# A minibinder against GL18547, swap by swap

The target, GL18547 from Drosophila persimilis (possibly one domain of it): MDKLHAITKSRPQELYVHLEDFDGRTRYAKYNEIIIESENDSYRMSRLGSFSGDAGDSMHKCRNQKFTTYDRDNDSWKKGNCATERRGPWWHQSCGDSNLFGLYVRGTVSGMKWNGVTWDSYRNDYSNKIIQMMVRPI

The starting binder, 63 residues long: LFFRIYLDDDGNLNFEIVEAEEEQEGYAPIFVDENGNLIVVDSDSEMKEVFEKEKKILKKRLQ

The site centred on the target strand running from Lys129 to Arg136. Binder strand 1 lay against it, strand 3 paired with its backbone, and the loop before strand 3 reached target Glu14 and Tyr16. Binder strand 4 met a hydrophobic patch around target Phe67, Trp91 and Phe101, while the binder's helix touched the loop bearing target Tyr104.

All structures and outcomes were computed rather than measured, with each effect judged from a predicted interface. Each candidate carried two swaps in the binder, made on the template, meaning the best design up to that point.

## The Tyr104 loop and the central strand of the target

Together, p.Asn37Lys and p.Leu58Gln likely made a tighter binder than the start, and this candidate became the template. In the helix, Leu58 had simply rested against target Tyr104. Gln58 kept that contact, added target Leu103, and hydrogen-bonded to the target backbone at Gly102 and Tyr104. In strand 4, Lys37 gave up asparagine's contacts with target Met1 and Arg72. The glutamine amide seemed the likelier contributor, though neither swap was tested alone.

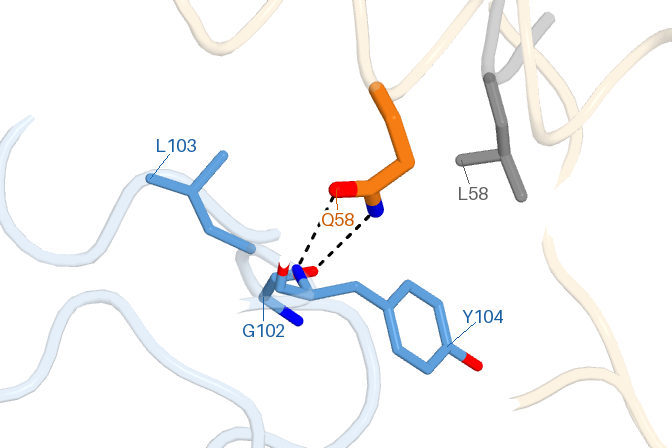
The p.Leu58Gln swap beside target Gly102, Leu103 and Tyr104, with the old side chain gray, the new one orange and target residues blue. Here and below, any dashes link polar atoms that lie close in one sampled model; the text goes by what most predictions agree on, which may be fewer bonds.

Consider p.Leu7Ile with p.Tyr27Phe: predicted affinity fell below the template's. In strand 1, Ile7 lost leucine's contacts with target Val105 and Arg106 and its backbone bond to target Lys129. In the loop, Phe27 preserved the ring's packing but, lacking a hydroxyl, dropped the hydrogen bonds to target Glu14 and Arg136. Either loss could have mattered.

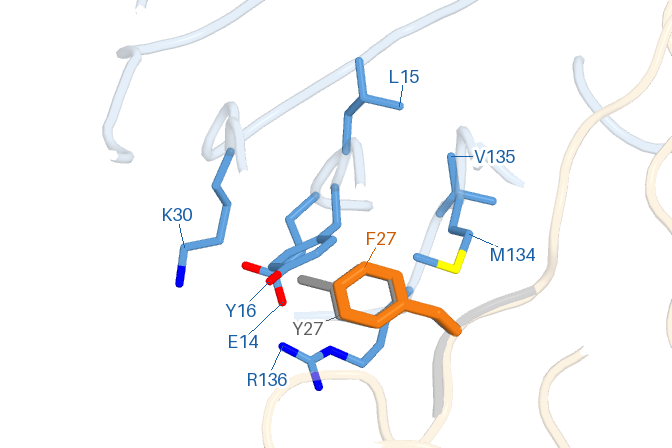
The p.Tyr27Phe swap among target Glu14, Tyr16, Met134 and Arg136.

For p.Phe2Val with p.Gly26Ala, the computed change in binding was a large decrease. Phe2 in strand 1 had covered target Met134, while Gly26 in the loop had only grazed the target. The candidate could not be placed reliably, so there were no new contacts to explain the result.

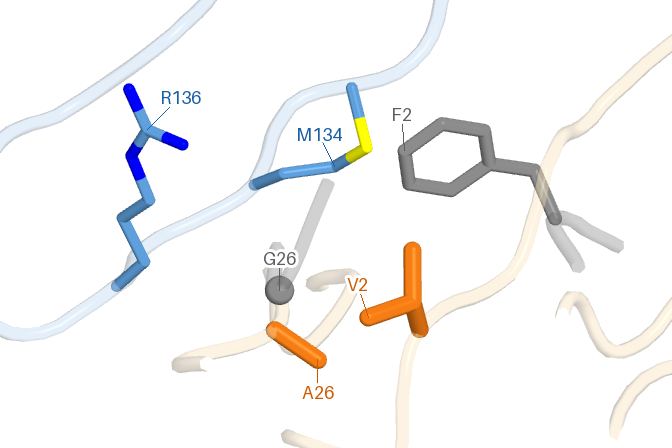
The p.Gly26Ala and p.Phe2Val swaps near target Met134 and Arg136.

The swaps p.Gln24Leu and p.Ala28Ile were predicted to tighten binding, and both joined the template. In the loop, Leu24 stayed against target Tyr16 but lost glutamine's hydrogen bond to target His18. Ile28 kept strand 3's backbone pairing with target Val135. These contacts did not explain the gain, although beta-branched residues such as isoleucine generally suit strands.

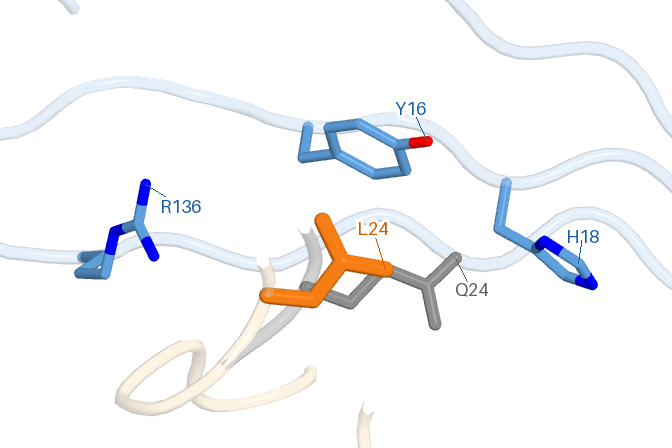
The p.Gln24Leu swap beside target Tyr16, His18 and Arg136.

## The target's Phe67 patch

With p.Val32Ile and p.Lys37Phe, modelled affinity dropped far below the template's. Ile32 in strand 3 lost valine's contact with target Phe67. Phe37 spread across target Tyr43, Phe67 and their neighbours, but sacrificed the salt bridge that Lys37 had by then formed with target Glu39. Broader packing at one position did not guarantee a better design.

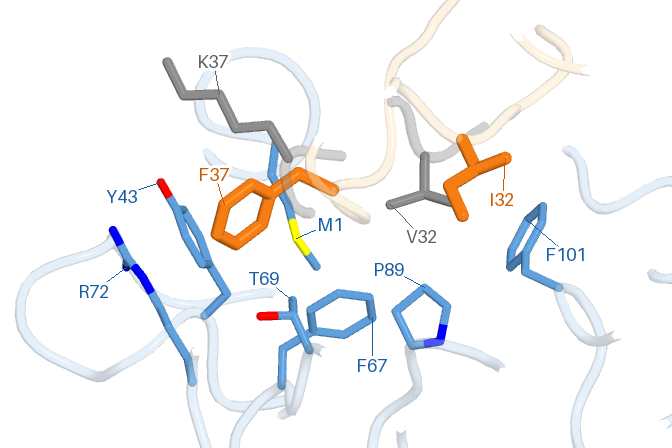
The p.Lys37Phe and p.Val32Ile swaps among target Tyr43, Phe67, Pro89 and Phe101.

## Binder strand 1 and its neighbours

The predicted effect of p.Arg4Asp with p.Phe31Met was a decrease in binding. Arg4 had reached target His18, Ile130 and Gln132, hydrogen-bonding to the last. Asp4 retained only Ile130, plausibly because it was too short. Position 31 in strand 3 made little contact before or after.

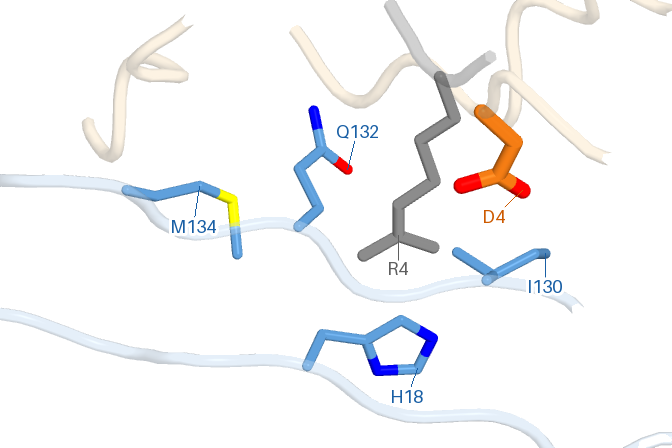
The p.Arg4Asp swap facing target His18, Ile130 and Gln132.

Combining p.Leu7Phe and p.Glu23Leu gave a binder expected to be much looser than the template. Phe7 touched the same side chains as leucine but lost the backbone bond to target Lys129, suggesting that the ring displaced strand 1. In the loop, Leu23 kept its backbone bond to target Arg136.

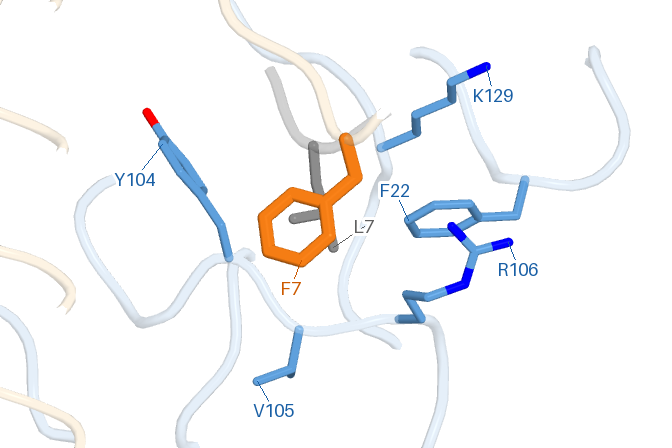
The p.Leu7Phe swap among target Phe22, Tyr104, Arg106 and Lys129.

Next came p.Arg4Asn with p.Leu13Arg, and predicted affinity was sharply lowered. Like aspartate, Asn4 reached only target Ile130. Arg13 in strand 2 added a hydrogen bond to target Tyr104, but binder Leu7 lost its backbone pairing and binder Asp9 its salt bridges to target Arg106 and Lys129.

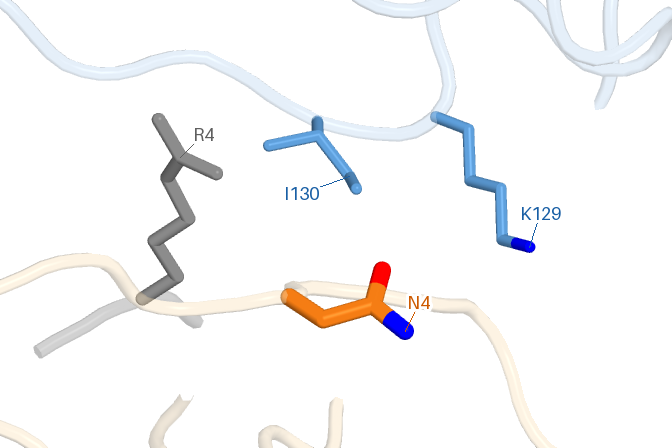
The p.Arg4Asn swap near target Lys129 and Ile130, with the old binder laid onto the new pose.

For p.Phe2Met with p.Asp8Trp, computed binding decreased. Met2 still lay against target Met134, and Trp8, for all its size, hardly engaged the target. Nearby, binder Arg4 lost its hold on target His18 and Gln132, so the cost may have been indirect.

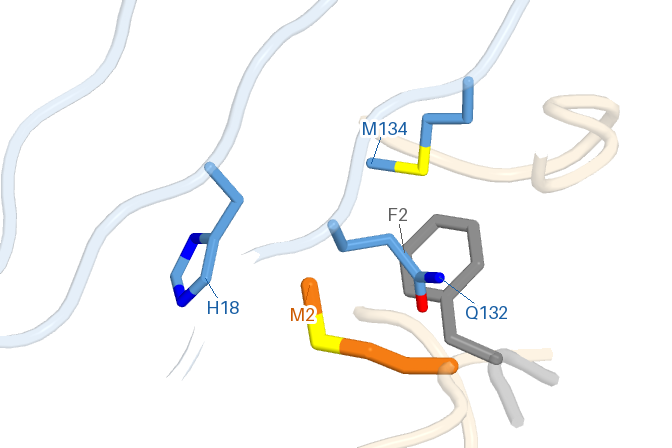
The p.Phe2Met swap beside target His18, Gln132 and Met134.

## The binder's helix and the strands around it

The pair p.Asp42Glu and p.Gln58Asn was predicted to loosen binding. Glu42, in a loop, made a salt bridge to target Lys3, which Asp42 had only brushed in this template. Asn58, one methylene shorter than glutamine, held on to target Tyr104 but lost target Gly102 and Leu103. The amide's reach appeared to matter.

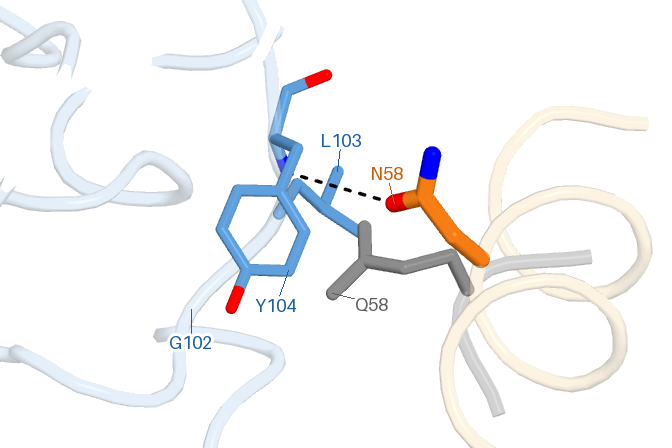
The p.Gln58Asn swap against target Gly102, Leu103 and Tyr104.

Consider p.Leu7Phe again, now with p.Glu54Gly: modelled affinity fell far below the template's. Phe7 once more lacked the backbone bond to target Lys129. Gly54 gave up glutamate's contact with target Tyr104, and glycine also tends to destabilize helices. Two large setbacks cast suspicion on Phe7 without isolating it.

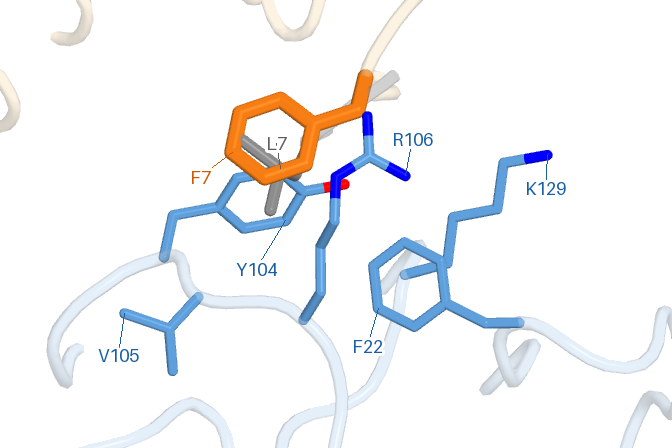
The p.Leu7Phe swap beside target Phe22, Tyr104, Val105 and Lys129.

The predicted change for p.Ile28Pro with p.Val32Ile was a steep decrease in binding, and no dependable placement emerged. Ile28 had paired with the backbone of target Val135, and Val32 had sat in the Phe67 patch. Proline lacks a backbone NH and may have broken the pairing, but Ile32 had also featured in an earlier large setback.

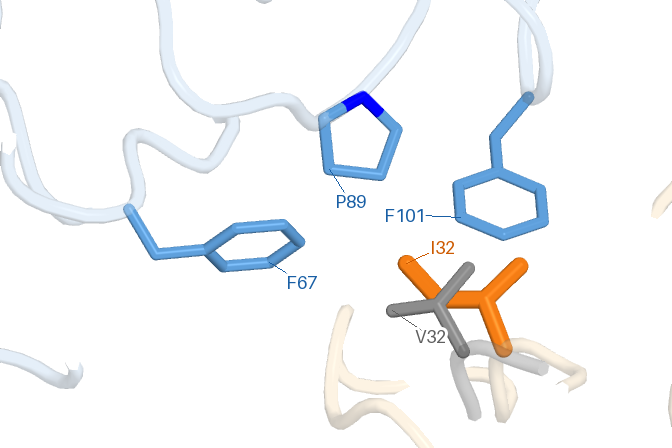
The p.Val32Ile swap near target Phe67, Pro89 and Phe101.

Together, p.Asp8Pro and p.Leu38His made a binder expected to be looser than the template. His38 in strand 4 kept leucine's neighbours but lost a backbone hydrogen bond to target Tyr43, and its polar ring probably suited that hydrophobic patch less well. Pro8 scarcely met the target, though it may have distorted strand 1.

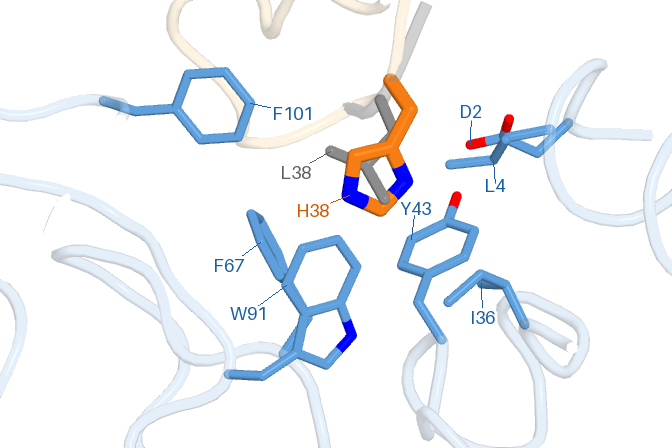
The p.Leu38His swap among target Leu4, Tyr43, Phe67 and Trp91.

## The surface around target Glu14

With p.Tyr27Arg and p.Gly36Asp, predicted affinity was raised, and this candidate became the template. Arg27 replaced tyrosine's hydrogen bond to target Glu14 with a salt bridge, despite lying near the positive charges of target Lys30 and Arg136. In strand 4, Asp36 settled against target Thr69 and Pro89, where glycine had made little contact. Either swap could have supplied the gain.

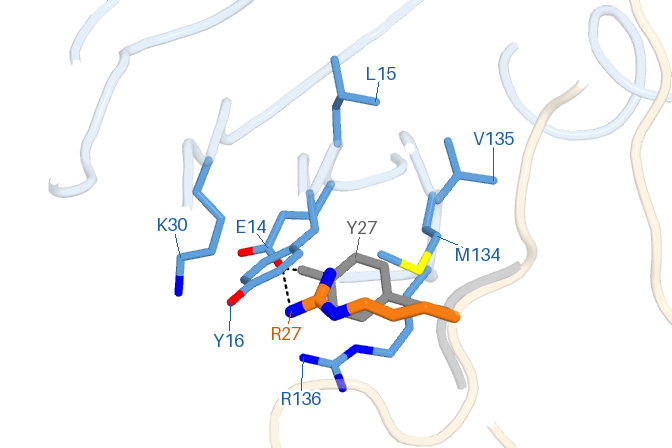
The p.Tyr27Arg swap among target Glu14, Tyr16, Lys30 and Arg136.

For p.Asp9Ala with p.Arg27Ile, the computed result was a decrease in binding. Each swap removed a salt bridge from a binder loop, Asp9's to target Arg106 and Arg27's to target Glu14. Ile27 also lost target Tyr16. Relieving the crowding of positive charges apparently did not compensate.

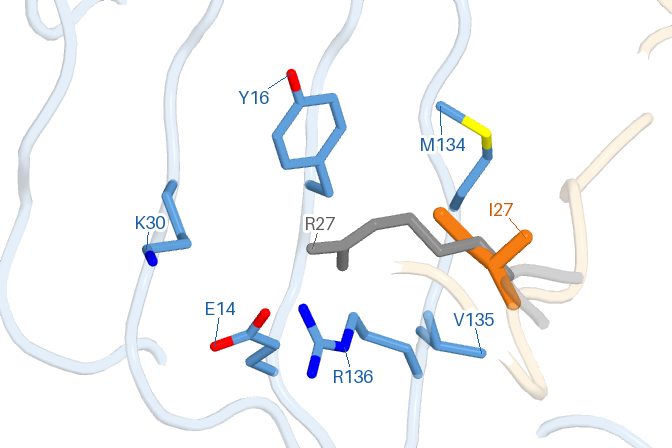
The p.Arg27Ile swap near target Glu14, Tyr16, Met134 and Arg136.

The swaps p.Arg27Phe and p.Pro29Gln were predicted to leave the binder looser than the template. Phe27 packed broadly but could not pair with the charge of target Glu14. Gln29 in strand 3 gained contact with target Met134, while binder Phe3 and Ile5 lost backbone hydrogen bonds to target Gln132. The added packing seemingly failed to replace those polar contacts.

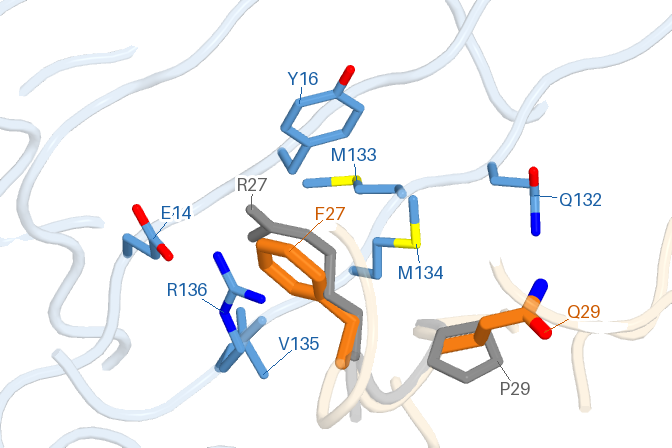
The p.Arg27Phe and p.Pro29Gln swaps beside target Glu14, Tyr16, Gln132 and Met134.

## The whole interface

The best design carried p.Gln24Leu, p.Tyr27Arg, p.Ala28Ile, p.Gly36Asp, p.Asn37Lys and p.Leu58Gln, and was predicted to bind far better than the start.

Its sequence: LFFRIYLDDDGNLNFEIVEAEEELEGRIPIFVDENDKLIVVDSDSEMKEVFEKEKKIQKKRLQ

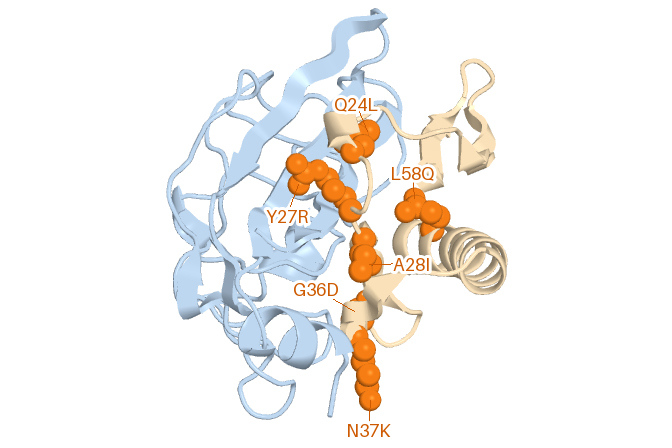
The final complex, with the target pale blue, the binder pale orange and side chains that differ from the start as orange spheres.

The predictions favored a binder that bonded to the target's central strand through its backbone, with binder Leu7 paired to target Lys129, and binder Ile28 and Ile30 to target Val135 and Met133. Hydrophobic side chains surrounded this frame: binder Phe2 on target Met134, Leu7 against the target's Tyr104 loop, and Val32 and Leu38 in the target's Phe67 patch.

At polar sites, they favored reach and matching charge. Binder Gln58 spanned the backbone of the target's Tyr104 loop, and binder Arg4, Asp9, Arg27 and Lys37 formed salt bridges with target Glu20, Arg106, Glu14 and Glu39, respectively.

Because swaps always came in pairs, each positional lesson remained an inference. With that caution, the predictions argued against shorter side chains at binder positions 4 and 58, replacing Phe2, Leu7 or Val32, purely nonpolar residues at 27, histidine at 38, and new prolines in the contacting strands.